# Mutating a nanobody against a pyruvate:ferredoxin oxidoreductase core domain-containing protein

The target was a pyruvate:ferredoxin oxidoreductase core domain-containing protein.

Target sequence: MIIGSFTPPEYIQEVRYQTDQAMKAAREVIKRVTKDFASAFGRNYGGLVEEYRTDDAEVVLVTLGTVTSTARDVVDEMRDEGKKVGMVKLRYFRPYPFEEIRKVAEDVSAIGFYDRSISYGSGGPSYIEGRHALYGLEIPVMNFLAGLGGRDVRVPDIKLMFEKLLEAARVGKAKKDIVWIGTRGVEP

Starting nanobody, numbered sequentially rather than by an antibody scheme: EVQLVESGGGLVQPGGSLRLSCAASGRTFSAVRLGWYRQAPGKGRELVAGILTGDGGAGYADSVKGRFTISRDNAKNTLYLQMNSLRPEDTAVYYCAFLIRRRVGGRSRLYNYWGQGTLVTVSS

Backbone model:
Amino acid sequence: MIIGSFTPPEYIQEVRYQTDQAMKAAREVIKRVTKDFASAFGRNYGGLVEEYRTDDAEVVLVTLGTVTSTARDVVDEMRDEGKKVGMVKLRYFRPYPFEEIRKVAEDVSAIGFYDRSISYGSGGPSYIEGRHALYGLEIPVMNFLAGLGGRDVRVPDIKLMFEKLLEAARVGKAKKDIVWIGTRGVEP
Amino acid sequence: EVQLVESGGGLVQPGGSLRLSCAASGRTFSAVRLGWYRQAPGKGRELVAGILTGDGGAGYADSVKGRFTISRDNAKNTLYLQMNSLRPEDTAVYYCAFLIRRRVGGRSRLYNYWGQGTLVTVSS
Repeated sequence: MIIGSFTPPEYIQEVRYQTDQAMKAAREVIKRVTKDFASAFGRNYGGLVEEYRTDDAEVVLVTLGTVTSTARDVVDEMRDEGKKVGMVKLRYFRPYPFEEIRKVAEDVSAIGFYDRSISYGSGGPSYIEGRHALYGLEIPVMNFLAGLGGRDVRVPDIKLMFEKLLEAARVGKAKKDIVWIGTRGVEP
Repeated sequence: EVQLVESGGGLVQPGGSLRLSCAASGRTFSAVRLGWYRQAPGKGRELVAGILTGDGGAGYADSVKGRFTISRDNAKNTLYLQMNSLRPEDTAVYYCAFLIRRRVGGRSRLYNYWGQGTLVTVSS
């Protein structure tokens, strides 16, 4: 039941429950629509995520927003150097693609999350959601903070993210879980 | 099923060298990382060196960089640790570990398999 633009206090929990259920259902709708579109138009834009070179990757960087094309260029460059890196683009932050991220992480030795914003000492929002999705996996999970305030994120920045992931994968442990890239006076 | 057996430990003088070997048997083709760890008396187990089975390379603890070299021989299914310029603080039980991807109940998981350890004592 929807009662205009307000919810009486005694129904707030039920409305929140309904919203949560609708978000869970949206995951399946997005998957179905993406599949129907691919069938009708011969192009598959992917469901909740877009994977790039993840099936044999040793490490993966999860990205969102405008850095994706630069990150693909870095993946190609590092693959040409013999480093098995891959990436995942989040198409949607809500619903968060918990299953898709976990599936990728189960086959890699380290995974990182790029964020351009921060959640008050806990890292960025993609990292926070990602750690929830990856609970129980015993691989390094890292957060890379860069591009805050509209600052550019460039090829060397993303390459450093992948190098930090490879370093963590080699020894099964990250030196820092949350890493600031390109912050003046801060060592990454 | 996966079994790791370390060898090559012993007593050595400071400045000396040892080479540790880890012979692996069982289904190890899906290993993703091979490593050496050590545990000194009264301390926790710490990483010494690790190597990714792809082209991701090798990594070392700061305390052993430049002195220790991890390597492997895939034909013999054996992992090595060459230890040079040994110091008394390198005294520990050394463990081989393989991180192996397994399919359990249709799910992929990474599992650490450990050997029994080999003692290295660096003493005059």

All structures and effects on binding described here are a prediction model's presumably reasonable guesses, and none was measured.

1. Tyrosine in place of the nanobody's Asp55, in CDR2, was predicted to impair binding severely compared with the starting design. The aspartate had only grazed target Glu58 and Gly82, yet the variant could not be placed reliably on the target. The ring may have been too bulky, or the loop may have depended on the aspartate. The starting design remained the running best.

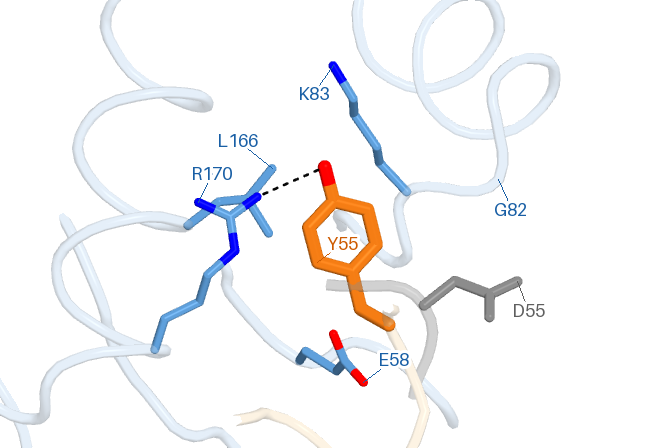
Tyrosine (orange) in place of nanobody Asp55 (gray), with target Glu58, Gly82, Lys83, Leu166 and Arg170 in blue. Only one of the repeated predictions is pictured each time, with dashes for its possible hydrogen bonds; the text follows the consensus of the predictions, so the two can differ.

2. Aspartate in place of Phe29, in CDR1, left the modelled interaction about as strong as before. Neither side chain kept in contact with the target. Elsewhere, a salt bridge between nanobody Arg103 and target Asp107 disappeared at no evident cost. The mutation was not kept.

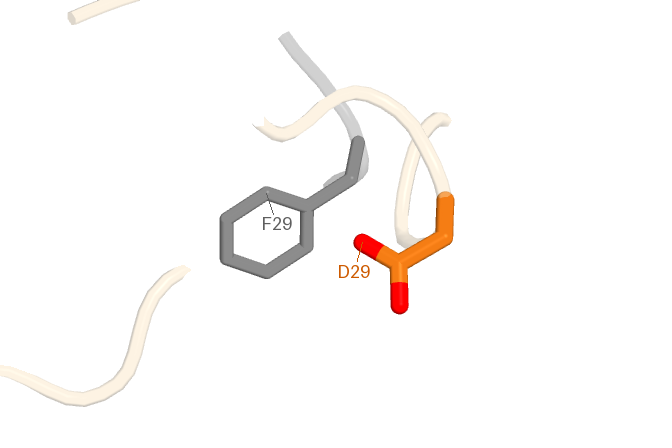
Aspartate in place of nanobody Phe29, with no target residue near enough to show.

3. Histidine in place of Arg107, in CDR3, was expected to make little difference and was set aside. The arginine had formed a salt bridge with target Glu106 while lying close to the positive target Arg102, whereas histidine merely brushed target Lys103. Losing an attraction and a repulsion together may have evened out. The nanobody's Arg103 bridge vanished here too.

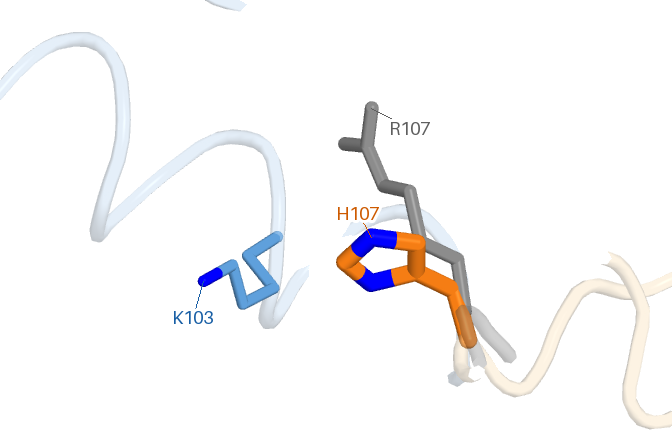
Histidine in place of nanobody Arg107 near target Lys103, with the earlier nanobody overlaid on the variant's pose.

4. With glutamate in place of Leu52, in CDR2, the modelled interaction became far weaker, and the variant was dropped. Leucine had rested against target Glu58, Ala169 and Arg170, and no dependable binding arrangement emerged without it. The mutation probably removed useful nonpolar packing while forcing a negative charge up against Glu58.

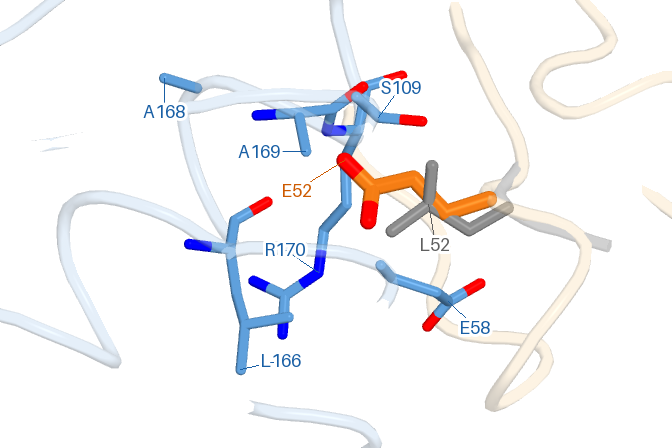
Glutamate in place of nanobody Leu52, overlaid on the earlier pose among target residues including Glu58, Leu166, Ala169 and Arg170.

5. Two CDR2 mutations, tryptophan in place of Thr53 and methionine in place of Gly56, were together expected to hurt binding and were not kept. Threonine had lightly touched target Glu58, but neither new side chain found a lasting partner, and nanobody Arg103 lost its bridge to target Asp107. The added bulk may have disturbed the loop, though the effect could not be assigned to either mutation.

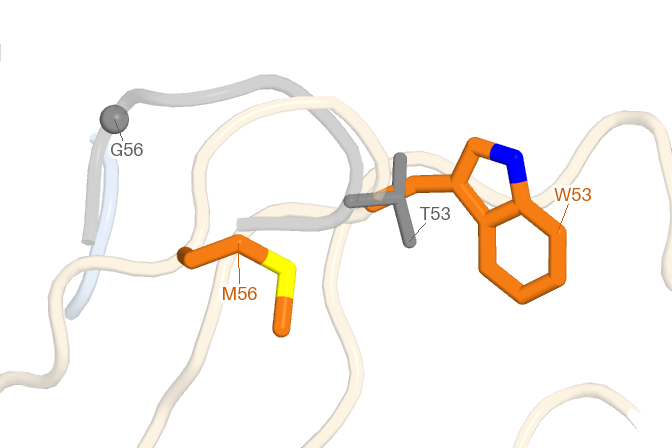
Tryptophan and methionine in place of nanobody Thr53 and Gly56, with the earlier nanobody overlaid on the new pose and no target residue in range.

6. Alanine alone in place of Gly56 was predicted to impair binding greatly, so glycine stayed. The glycine had no stable contact with the target, yet this variant lacked a convincing docked position. Contacts did not explain the result. Glycine allows backbone angles that other residues adopt poorly, and CDR2 may have needed them, although that would not explain why the preceding double mutation cost less.

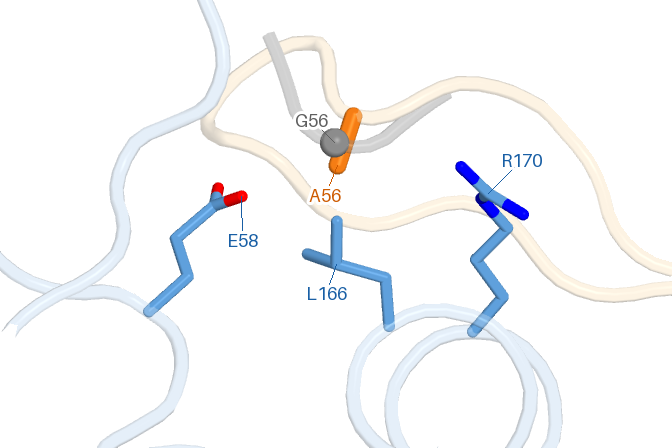
Alanine in place of nanobody Gly56, with target Glu58, Leu166 and Arg170.

7. Lysine in place of Arg103, in CDR3, had no appreciable effect on predicted binding and was not adopted. Lysine kept the positive charge but lost the salt bridge to target Asp107 and made no other persistent contact. This supported the view that the bridge from position 103 was dispensable.

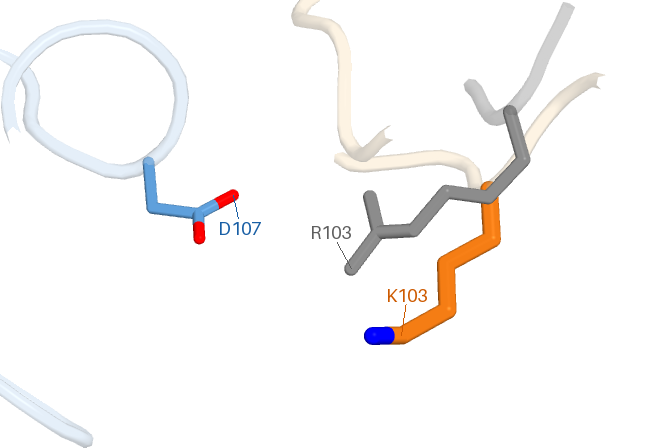
Lysine in place of nanobody Arg103, with target Asp107.

8. Tryptophan in place of Arg101, also in CDR3, made the modelled interaction much weaker and was discarded. This arginine had lain against target Asp107, paired with its charge and hydrogen-bonded to its backbone. With tryptophan, the nanobody's placement became uncertain. A rigid, neutral ring presumably could not replace a flexible, positive hydrogen-bond donor at this acidic patch. Two arginines reaching the same target residue thus seemed to differ greatly in importance.

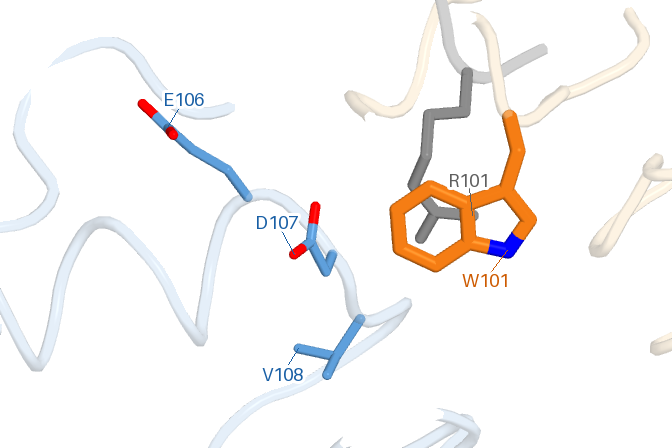
Tryptophan in place of nanobody Arg101, with target Glu106, Asp107 and Val108.

9. Isoleucine in place of Val32, in CDR1, was expected neither to help nor to hurt. Valine had skimmed target Ser109, and the larger isoleucine also just reached Glu58. Nanobody Asp55 and Leu110 gained packing against target Lys83 and Asp107, respectively, and nanobody Arg101 hydrogen-bonded to the backbone of target Ala57. The nanobody's Arg103 bridge was lost, as was the close approach of its Arg107 to target Arg102. These exchanges brought no net advantage, and the starting design remained the running best.

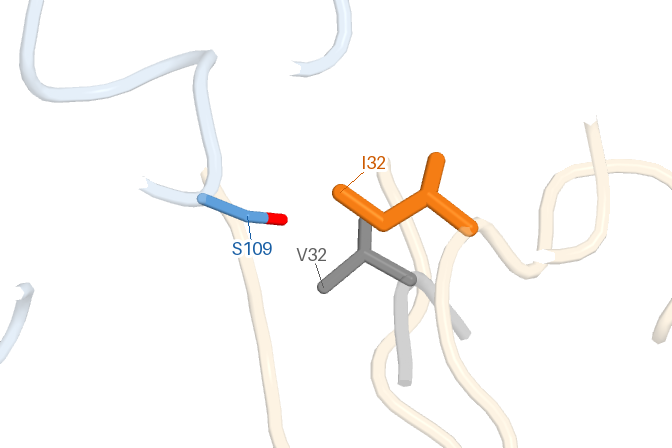
Isoleucine in place of nanobody Val32, with target Ser109.

10. Glutamate in place of Gly50 together with proline in place of Thr53, both in CDR2, was predicted to impair binding sharply. The original residues had made only glancing contact with target Arg170 and Glu58, respectively, and the variant gave no trustworthy complex. Crowding by glutamate or backbone strain from proline could have been responsible. Neither mutation was carried forward.

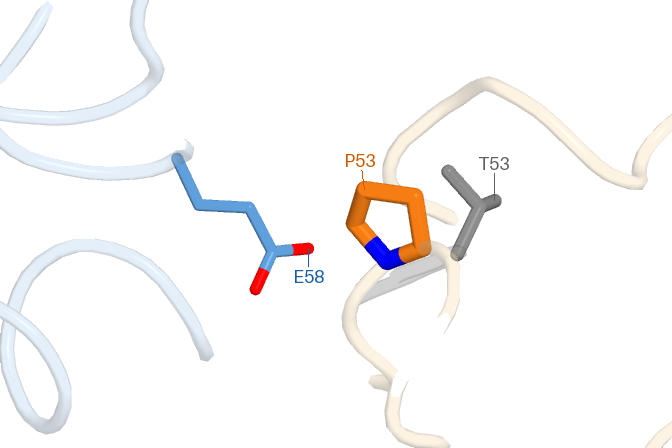
Proline in place of nanobody Thr53 near target Glu58, with the variant overlaid on the earlier pose.

11. With lysine in place of Leu99, in CDR3, the modelled interaction held roughly steady. Leucine had made no consistent contact, and lysine only edged up to target Ser109 as the nanobody shifted. Nanobody Asp55 met target Lys83, while nanobody Arg101 gained a hydrogen bond to the backbone of target Ala57 but stopped packing against Asp107. Nanobody Arg107 moved away from target Arg102 and replaced nanobody Arg103 in bridging to target Asp107. The gains and losses apparently balanced, and leucine was retained.

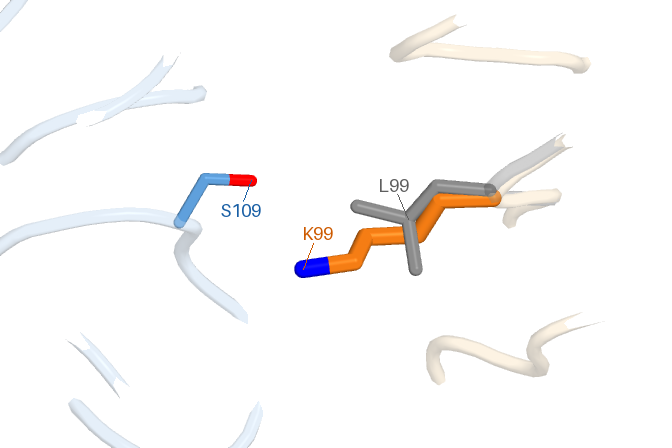
Lysine in place of nanobody Leu99 near target Ser109, with the earlier nanobody overlaid on the variant's pose.

12. Alanine in place of Gly57, in CDR2, was predicted to improve binding, and this variant became the running best. Where glycine had scarcely reached target Arg170, alanine packed against it. The nanobody shifted, bringing its Val32 against target Glu58 and its Leu52 against target Leu166, while its Asp55 formed a backbone-to-backbone hydrogen bond with target Gly82. It gave up the hydrogen bond from its Gly54 backbone to target Glu58, along with Arg101's packing and Arg103's bridge at target Asp107. The added methyl group plausibly filled a small gap and seated CDR2 more snugly.

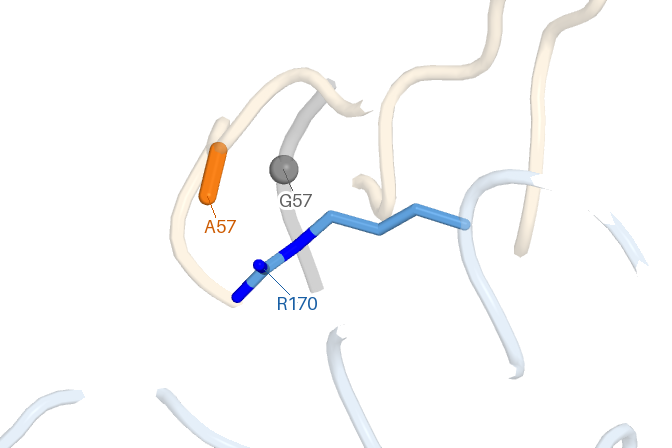
Alanine in place of nanobody Gly57, with target Arg170.

13. Alanine in place of Phe29, in CDR1, strengthened the modelled interaction and joined Ala57 in the running best. Position 29 made no sustained target contact before or after. Nanobody Ser108 gained a hydrogen bond to the backbone of target Asp55, while nanobody Arg107 lost its packing and hydrogen bond with target Lys103 and lay near that residue's like charge. These mixed changes did not clearly explain the gain. Since aspartate here had been neutral in the starting design, any indirect benefit may have depended on alanine itself or on the mutation at position 57.

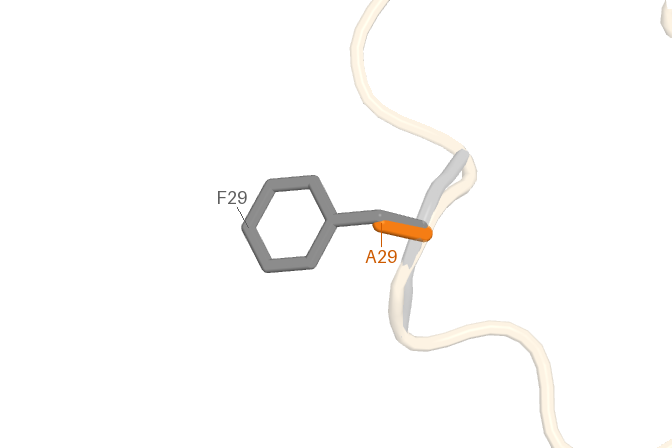
Alanine in place of nanobody Phe29, with no target residue close enough to draw.

14. Lysine in place of Val32 and methionine in place of Arg33, both in CDR1, were expected to hurt binding badly, leaving the running best unchanged. Valine had sat against target Glu58, while arginine had leaned on target Arg170 and hydrogen-bonded to the backbone of Ala169. The variant had no well-defined binding position. Methionine's side chain cannot donate that hydrogen bond, and lysine may have fitted poorly despite the nearby negative charge, but their effects could not be separated.

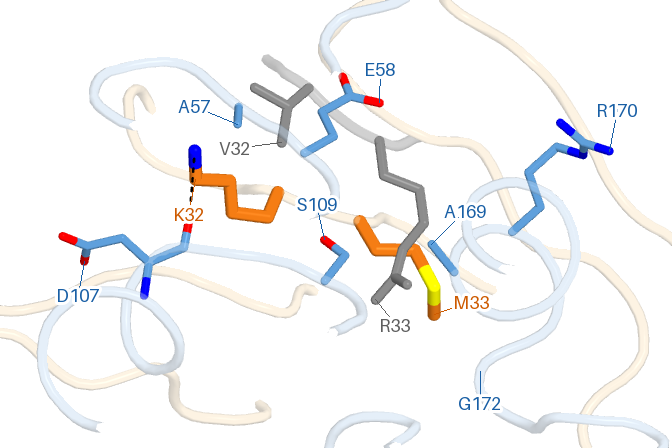
Lysine and methionine in place of nanobody Val32 and Arg33, with target residues including Glu58, Ser109, Ala169 and Arg170.

15. Isoleucine in place of Val32 in CDR1 and arginine in place of Ser108 in CDR3 were expected to help binding, and both entered the running best. Isoleucine packed against target Glu58 as valine had. Arginine preserved serine's hydrogen bond to the backbone of target Asp55, added packing there and formed a salt bridge with target Asp107. That aspartate also regained packing and a salt bridge with nanobody Arg101, though it lost a hydrogen bond from the backbone of nanobody Leu110. A long, positive side chain suited this acidic patch, and isoleucine alone had earlier been neutral. Arginine was therefore the likelier contributor, although it was not introduced on its own.

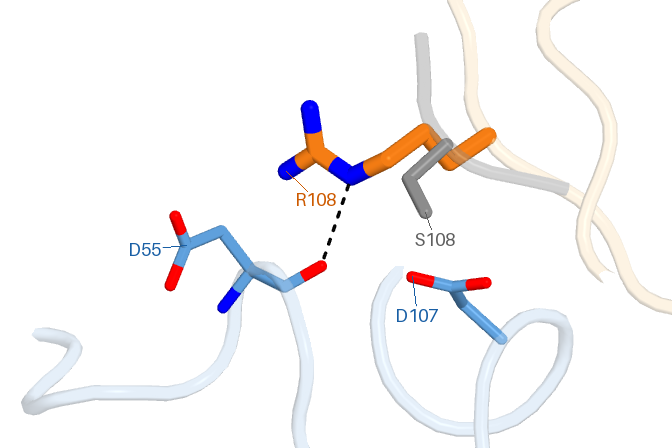
Arginine in place of nanobody Ser108, with target Asp55 and Asp107.

16. Proline in place of Gly59, in CDR2, weakened the modelled interaction drastically and was rejected. Glycine had made only faint contact with target Arg170 and Val171, and the variant could not be docked with confidence. Proline restricts the backbone and removes its amide hydrogen, so it may have distorted this stretch of the nanobody or crowded the target.

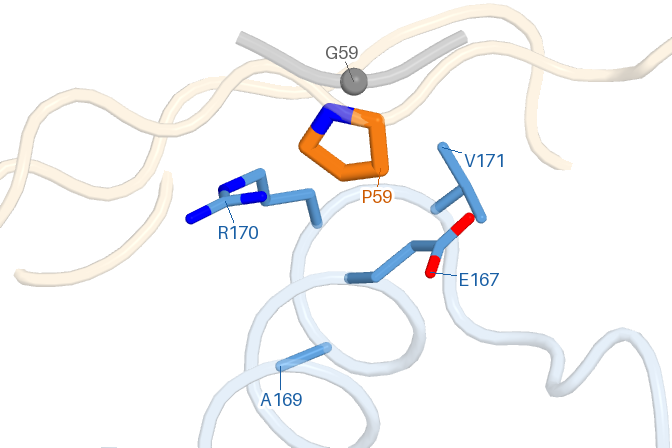
Proline in place of nanobody Gly59, overlaid on the earlier pose with target Glu167, Ala169, Arg170 and Val171.

17. Glycine in place of Arg108, in CDR3, was predicted to impair binding, so arginine stayed. The hydrogen bond and packing with target Asp55 disappeared, and the salt bridge to target Asp107 gave way to a slight touch. Nanobody Arg101 also lost its packing and bridge with Asp107, and a new bridge from nanobody Arg109 evidently did not compensate. This suggested that Arg108 both engaged the acidic patch and helped hold Arg101 against it.

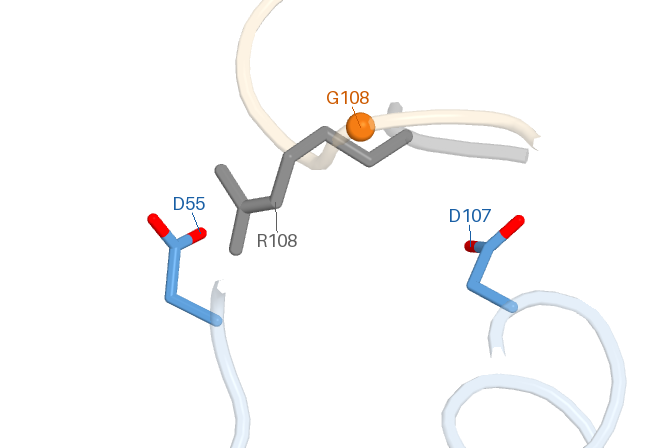
Glycine in place of nanobody Arg108, with target Asp55 and Asp107.

The best design overall was variant 15, carrying alanine in place of Phe29, isoleucine in place of Val32, alanine in place of Gly57 and arginine in place of Ser108. It was predicted to bind far better than the starting nanobody, and its interface was modelled with confidence.

Final sequence: EVQLVESGGGLVQPGGSLRLSCAASGRTASAIRLGWYRQAPGKGRELVAGILTGDGAAGYADSVKGRFTISRDNAKNTLYLQMNSLRPEDTAVYYCAFLIRRRVGGRRRLYNYWGQGTLVTVSS

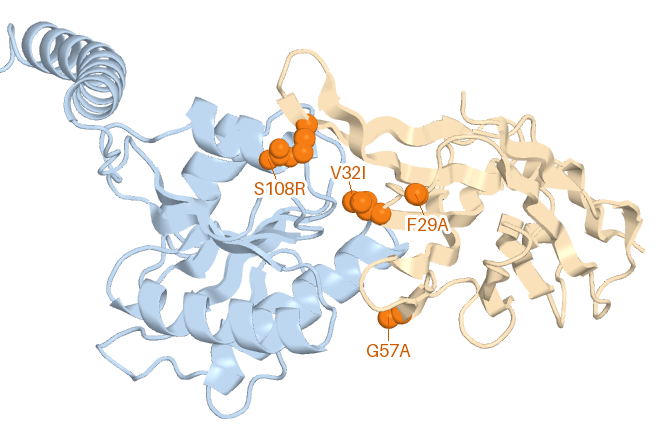
The whole final complex, with the target in pale blue, the nanobody in pale orange and the mutated side chains Ala29, Ile32, Ala57 and Arg108 as orange spheres.

The predictions favored a binder that engaged two parts of this target. At the acidic patch formed by target Asp55, Asp56 and Asp107, they favored arginines at nanobody positions 101 and 108, each combining a salt bridge with packing and hydrogen bonding to the target's backbone. The salt bridges from nanobody Arg103 and Arg107 appeared more expendable.

At the surface formed by target Glu58, Leu166, Ala169 and Arg170, the predictions favored nonpolar packing from nanobody Leu52 and a small alanine at position 57. These were supported by the nanobody's valine or isoleucine at 32, its Arg33, and its Asp55, which in the final model formed a salt bridge with target Arg170. Away from the interface, alanine was favored at position 29 for reasons the contacts left unclear.

The predictions argued against a negative charge at nanobody position 52, aromatic bulk at 55 or 101, proline at 59, removing the side chain at 108 and replacing Gly56. The paired mutations at 32 and 33 and at 50 and 53 were also disfavored. CDR2 called for particular care, since even residues with little target contact appeared to matter, probably by shaping the loop.